# Fitting a helical minibinder to an alcohol dehydrogenase

A tyrosine sits on a strand near the start of the target chain, offering a broad aromatic ring tipped with a hydroxyl group. It belongs to a largely nonpolar site on an iron-containing alcohol dehydrogenase from Eubacteriales, of which this sequence may be just one domain.

Target: MSYYSVNLPRYTIGEGCYREIPEKARFLGKTAVVIGGKTAMSKAKEKLLEGVKDSDVQILDFIWYGGDSTYENGNVLMEQDVMRQADMIFAVGGGRACDTGKYLANELDKPLFCFPTVASNCAAVTAISVIYHPDGSFREYYYPKAADHTFIESYSPVD

Starting minibinder, 92 residues: SLLADIILRRANAYLDETRRLAKDPNVTEDDPAVQAAFRDFREIEAMGKEFLKSNPGTADAEQLVDVLNGKMAKMLIALRVHKDKVRRRRAQ

The two are predicted to dock like this:
Amino acid sequence: MSYYSVNLPRYTIGEGCYREIPEKARFLGKTAVVIGGKTAMSKAKEKLLEGVKDSDVQILDFIWYGGDSTYENGNVLMEQDVMRQADMIFAVGGGRACDTGKYLANELDKPLFCFPTVASNCAAVTAISVIYHPDGSFREYYYPKAADHTFIESYSPVD
Amino acid sequence: SLLADIILRRANAYLDETRRLAKDPNVTEDDPAVQAAFRDFREIEAMGKEFLKSNPGTADAEQLVDVLNGKMAKMLIALRVHKDKVRRRRAQ
Repeated sequence: MSYYSVNLPRYTIGEGCYREIPEKARFLGKTAVVIGGKTAMSKAKEKLLEGVKDSDVQILDFIWYGGDSTYENGNVLMEQDVMRQADMIFAVGGGRACDTGKYLANELDKPLFCFPTVASNCAAVTAISVIYHPDGSFREYYYPKAADHTFIESYSPVD
Repeated sequence: SLLADIILRRANAYLDETRRLAKDPNVTEDDPAVQAAFRDFREIEAMGKEFLKSNPGTADAEQLVDVLNGKMAKMLIALRVHKDKVRRRRAQ
């Protein structure tokens, strides 16, 4: 093989890094809907709102993603008016929330930012989503684009 | 399966290399070895996608996704975080 191309993951890392959201959203959009797990969103909500404060970026809503990475949950989200109106999708949480965000963004053709809140799984950086049936059983793999940007405030997995 | 074993051996080599690079205080994100590790991640992911398309729902497929979304993705982020800290210390 003489050549091959690699898309390197885009990250902003460190305490207070959510302040970089407006800069990273330049040329991508001005409005976003946040999806995620209830606990993850409650932990991230103040930081997200402060990160976009006094900027062109506006968070339109915070919506529970349904608790699992299913086509059914993703499709319910896609049917909401605010999701269709928003320029961007912000996914907050662990692997299943990020997989749902990747499904939404890929199907809606919208930019995706991911905000992982746990270190054990960083599905945000892969181009593979695991899709489950509503009963929790494995269904299939979905092949979206990885997130356009990932923000990690207090992550240090090498320690 | 033989193919899954090959991909997992590549993943383990990637994990060993990224751990080594993360610990080296003289290595920055710009180092060719760090950039090669980022390329290895995407290459292993591409091999994994091909395996998953041909072998959906197998135990090997589950293991491979767990490694890619878990350990490998975690080390990719960790390597960048660690090298960003090295760069900031040198700029002080």

Each mutant was made from the best binder so far, the incumbent, and compared with it. All structures and binding changes were computed rather than measured, and reflect how a structure prediction model rated each interface.

## Arg80 to Met and Lys83 to Leu

Swapping these two positive charges on binder helix 3 for nonpolar side chains was predicted to destabilize the complex. Neither the mutant nor the starting design could be placed reliably on the target, so contacts offered no explanation. The starting design remained the incumbent.

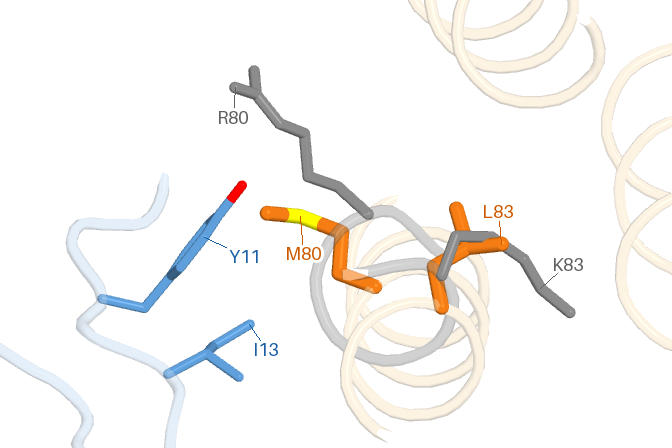
Arg80 to Met and Lys83 to Leu near target Tyr11 and Ile13, with the old binder laid onto the new pose (old side chains gray, new orange, target residues blue). These views use one predicted model apiece and draw its polar contacts as dashes; only those that persist from model to model count as bonds in the text.

## Lys74 to Tyr and Arg80 to Met

With tyrosine at 74 and methionine at 80, predicted affinity increased sharply, and this mutant became the incumbent. The binder now had a defined position, with its Tyr74 against target Val158 and its Met80 against target Tyr11. Uncharged side chains probably suited these hydrophobic partners better, though neither mutation was tested alone.

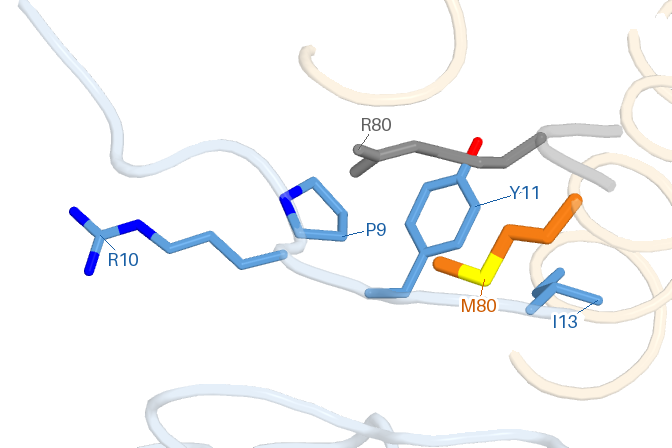
Arg80 to Met, with target Pro9, Tyr11 and Ile13.

## Ala73 to Gly and Lys83 to Leu

Glycine at 73 and leucine at 83 were predicted to stabilize the complex, and both were kept. Ala73 had rested on target Cys122, whereas glycine only grazed that residue and its neighbors Val125 and Thr126. Leu83 brushed target Tyr11, where lysine had lacked a steady partner. Binder Asn69 also gained a hydrogen bond to target Thr126, perhaps because losing a methyl group let the helix settle differently.

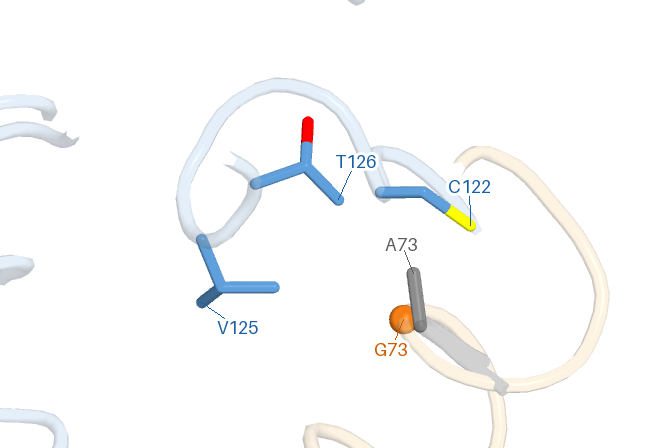
Ala73 to Gly, with target Cys122, Val125 and Thr126.

## Asn69 to Glu and Asp84 to Glu

Introducing the two glutamates decreased predicted affinity, and the incumbent stayed. Glu69 preserved the hydrogen bond to target Thr126. Glu84 still touched target Ile13, but lost aspartate's packing and hydrogen bond with target Tyr155, suggesting that the longer acid fitted less well. Binder Arg42 and Tyr74 also lost contact with target Leu8 and Ser120, respectively.

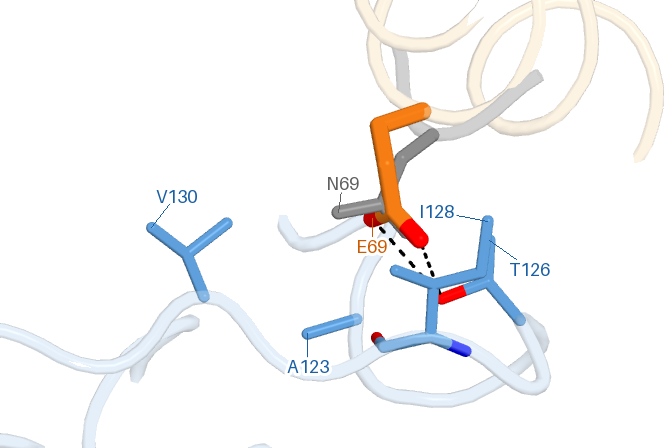
Asn69 to Glu, with target Thr126 and Ile128.

## Glu29 to Arg, Glu43 to Met and Leu68 to Val

These three mutations left predicted affinity about the same and were not kept. Arg29, in a binder loop, leaned more fully on target Tyr11 than glutamate had. Meanwhile, Met43 lost target Tyr4 and only skimmed Val6, and the shorter Val68 hardly reached target Ile128. The gain and losses may have cancelled.

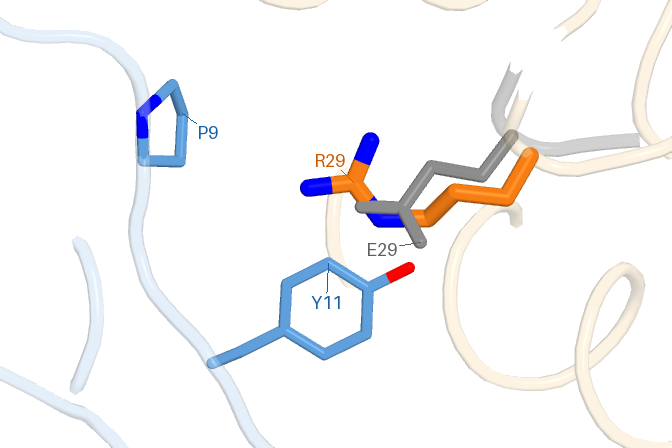
Glu29 to Arg, with target Pro9 and Tyr11.

## Glu45 to Ala and Arg88 to Phe

Alanine at 45 with phenylalanine at 88 was predicted to destabilize the complex severely, and the pair was dropped. Glu45 had lain against target Thr126 and Ala127, hydrogen bonding to the latter's backbone. Alanine did neither, and binder Lys49 also lost its hold on that loop. Phe88 found no steady partner, but Arg88 had been peripheral, making the loop contacts the likelier cause.

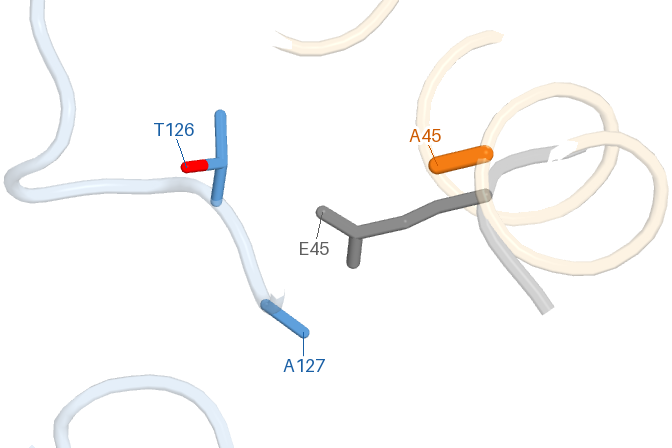
Glu45 to Ala, with target Thr126 and Ala127.

## Leu52 to Val, Met80 to Trp and Asp84 to Met

Predicted affinity decreased steeply with this trio, so the incumbent held. Val52 still met target Tyr143, and the bulky Trp80 spread beyond target Tyr11 to Ile13, Val125, Thr150 and Ile152. Met84 touched target Tyr4, Ile13 and Gly14 but gave up the hydrogen bond to Tyr155. That loss, or crowding by tryptophan, may have outweighed the wider contact.

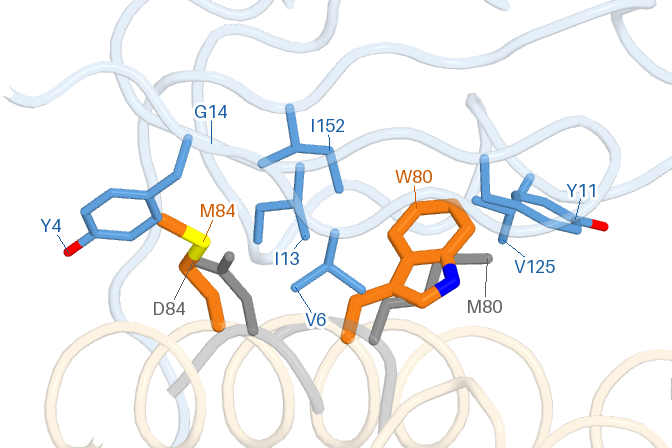
Met80 to Trp and Asp84 to Met, with target Tyr4, Tyr11, Ile13 and Val125.

## Asn69 to Ile, Gly73 to Tyr and Ile77 to Phe

Together, these helix 3 mutations greatly decreased predicted affinity and were discarded. Ile69 touched target Tyr141 and could not hydrogen bond to Thr126. Tyr73 pressed on target Cys122, Thr126 and Ile128, while position 77 traded target Val125 for Cys122. Two new rings were plausibly too bulky for this stretch.

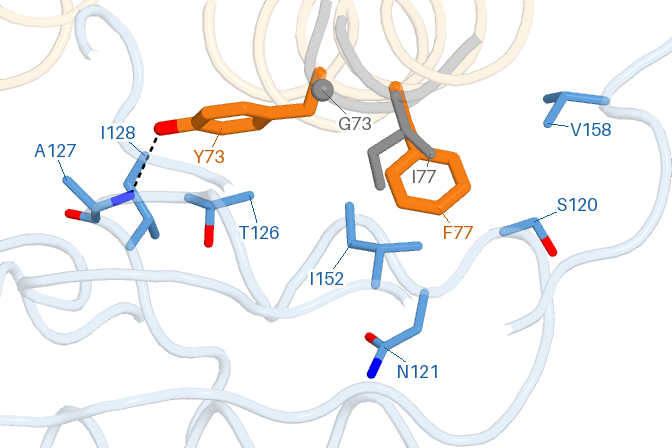
Gly73 to Tyr and Ile77 to Phe, with target Asn121, Thr126 and Ile128.

## Arg42 to Val and Gly70 to Arg

Valine at 42 and arginine at 70 made little difference to predicted affinity and were not adopted. Val42 retained contact with target Leu8 but lost arginine's hydrogen bonds to the target backbone at Asn7 and Val125. Position 70 only grazed target Cys122 either way. Those bonds may have added little, since polar groups must give up water to form them.

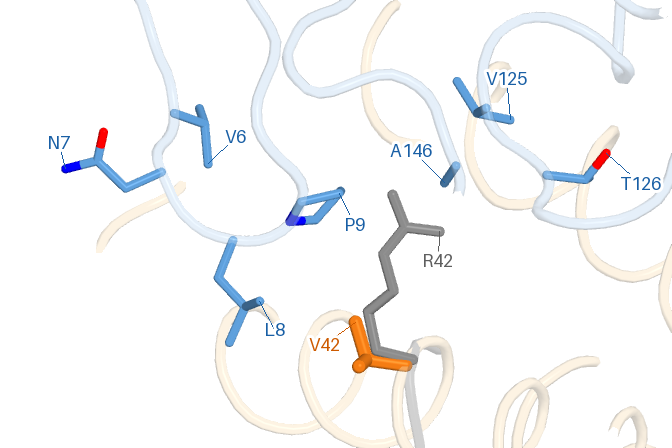
Arg42 to Val, with target Asn7, Leu8, Pro9 and Val125.

## Lys49 to Ile, Glu62 to Arg and Asp66 to Glu

Predicted affinity increased with these three mutations, giving a new incumbent. Ile49 lost lysine's hydrogen bonds to the target backbone at Ala127 and Pro144, yet still nestled against target Ala127, Ile128 and Tyr143. Isoleucine may have covered this patch without the cost of burying a charge. Positions 62 and 66 made no lasting target contact before or after, but could have contributed indirectly.

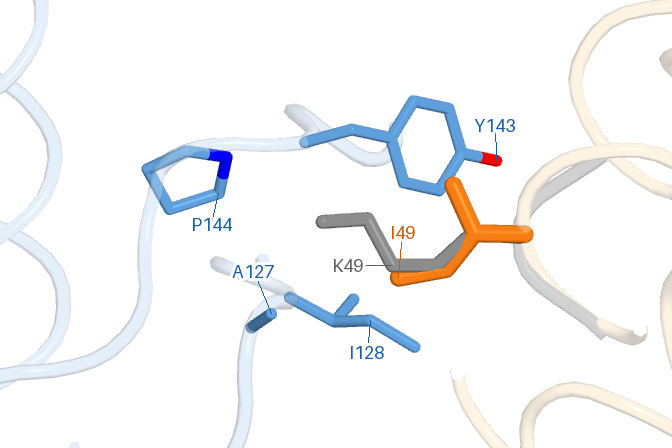
Lys49 to Ile, with target Ala127, Ile128, Tyr143 and Pro144.

## Val65 to Gly and Leu83 to Met

Glycine at 65 and methionine at 83 were predicted to be roughly neutral, and the incumbent remained. Gly65 nearly lost touch with target Tyr141, and binder Asn69 lost its hydrogen bond to target Thr126. Binder Leu52 picked up that tyrosine, possibly compensating. Position 83 stayed at the fringe of target Tyr11.

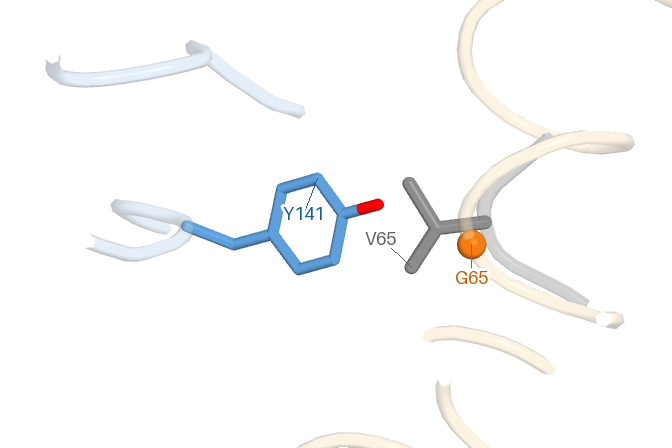
Val65 to Gly, with target Tyr141.

## Asn69 to Leu and Tyr74 to Arg

Predicted affinity hardly moved with leucine at 69 and arginine at 74, and neither was retained. Leu69 replaced the hydrogen bond to target Thr126 with nonpolar contact and still met target Ile128. Tyr74 by now only skimmed target Cys122, and arginine was similarly peripheral. Neither that bond nor the ring appeared essential at this stage.

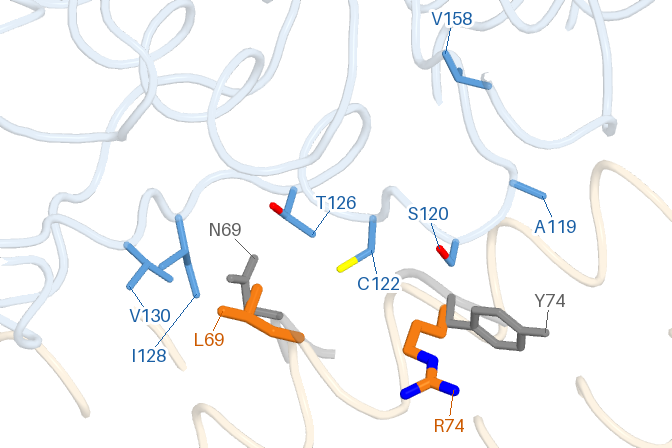
Asn69 to Leu and Tyr74 to Arg, with target Ser120, Cys122, Thr126 and Ile128.

## Arg39 to Gln and Met80 to Tyr

This pair was predicted to destabilize the complex strongly and was rejected. Gln39 lost arginine's contact with target Val6, while Tyr80 kept target Tyr11 but exchanged Pro9 for Ile13. The binder shifted, and despite some new contacts, its Phe38 came off target Tyr11 and its Glu45 stopped packing against target Ala127. A rigid ring may have fitted poorly in flexible methionine's place.

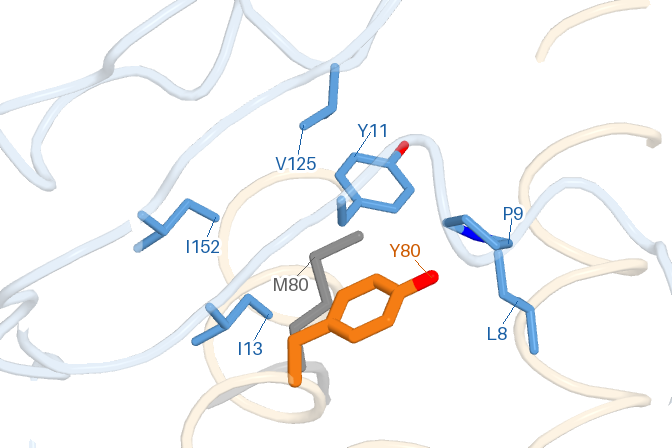
Met80 to Tyr, with target Pro9, Tyr11 and Ile13.

## Glu45 to Lys and Met80 to Phe

Lysine at 45 and phenylalanine at 80 brought a large decrease in predicted affinity, leaving the incumbent in place. Glu45 had held the backbone of target Ala127, and Met80 had covered target Pro9 and Tyr11, but the mutant had no dependable binding position. The charge reversal, the ring or both could have been responsible.

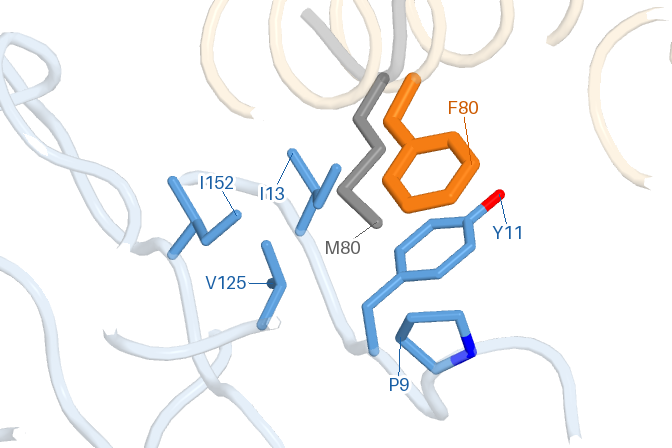
Met80 to Phe, with target Pro9, Tyr11 and Ile13.

## Arg42 to Val and Leu52 to Tyr

With valine at 42 and tyrosine at 52, predicted affinity decreased, and both were set aside. Val42 touched target Val6 instead of bonding to the backbone of Val125. Tyr52 reached target Tyr141 as well as Tyr143, while binder Asp84 lost its packing against target Tyr155. Val42 had been tolerated earlier, which cast suspicion on Tyr52, although the background had changed.

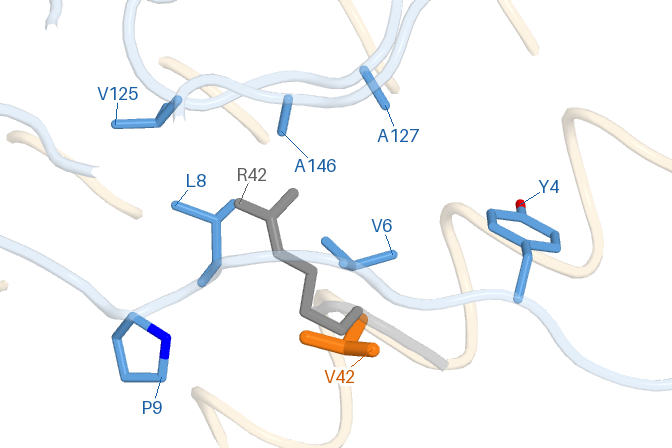
Arg42 to Val, with target Val6, Leu8 and Val125.

## Glu45 to Phe and Ile77 to Glu

Phenylalanine at 45 and glutamate at 77 were predicted to destabilize the complex greatly and went no further. The binder could no longer be placed with confidence. Phenylalanine's side chain could not reproduce the hydrogen bond to target Ala127, and glutamate put a charge where isoleucine had met nonpolar target Val125. Either mismatch might have sufficed.

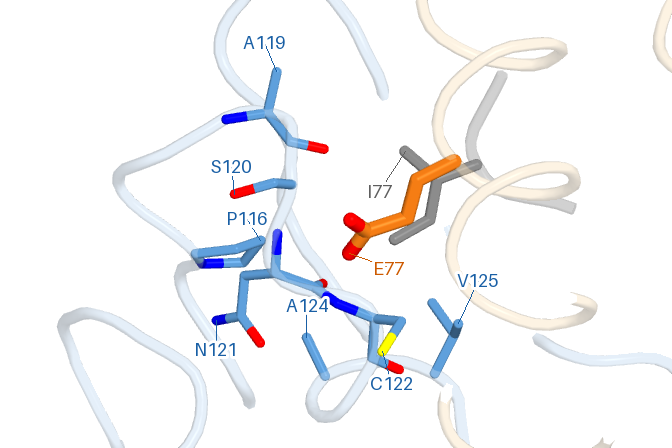
Ile77 to Glu, with target Cys122, Ala124 and Val125.

## Ile49 to Lys and Met80 to Leu

Restoring lysine at 49 alongside leucine at 80 sharply decreased predicted affinity, so the incumbent stood. Lys49 regained its backbone bonds to target Ala127 and Pro144 but lost Ile128. Leu80 kept target Tyr11 and traded Pro9 for Ile13, and binder Leu76 also left that proline. The drop exceeded the gain seen when Ile49 arrived, suggesting that leucine shared the responsibility.

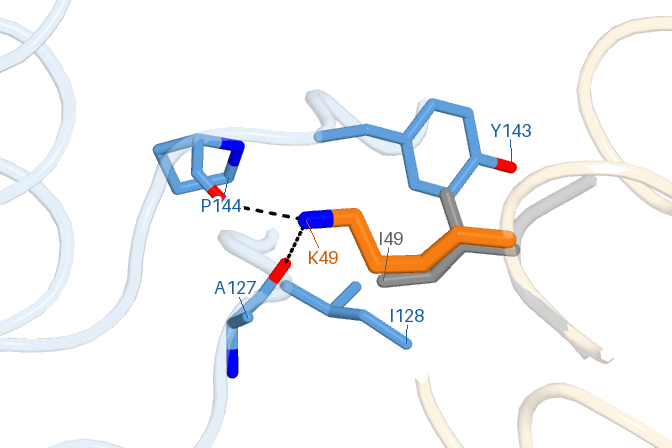
Ile49 to Lys, with target Ala127, Ile128, Tyr143 and Pro144.

## What this target wants from a binder

The best design combined Lys49 to Ile, Glu62 to Arg, Asp66 to Glu, Ala73 to Gly, Lys74 to Tyr, Arg80 to Met and Lys83 to Leu. It had a confidently modelled interface and far higher predicted affinity than the start.

Final binder: SLLADIILRRANAYLDETRRLAKDPNVTEDDPAVQAAFRDFREIEAMGIEFLKSNPGTADARQLVEVLNGKMGYMLIALMVHLDKVRRRRAQ

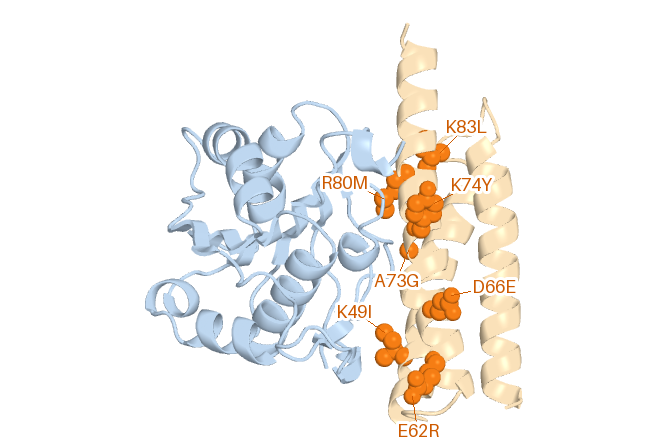
The final complex, with the target pale blue, the binder pale orange and side chains that differ from the start as orange spheres.

The predictions favored two binder helices presenting mostly nonpolar side chains. On helix 2, Phe38 covered target Leu8, Pro9 and Tyr11, while Ile49 and Leu52 met target Tyr143. On helix 3, Leu76 and Ile77 lay against target Val125, and a flexible Met80 spanned target Pro9 and Tyr11. They also favored two binder acids as hydrogen bond partners: Glu45 for the backbone of target Ala127, and the shorter Asp84 for target Tyr155.

The predictions argued most consistently against replacing binder Glu45 or Met80, since every such mutant fared far worse, though each carried other mutations. They also disfavored longer side chains at 84, paired rings at 73 and 77, and a negative charge at 77. Binder positions 65, 70, 74 and 83 looked more forgiving once the interface had formed.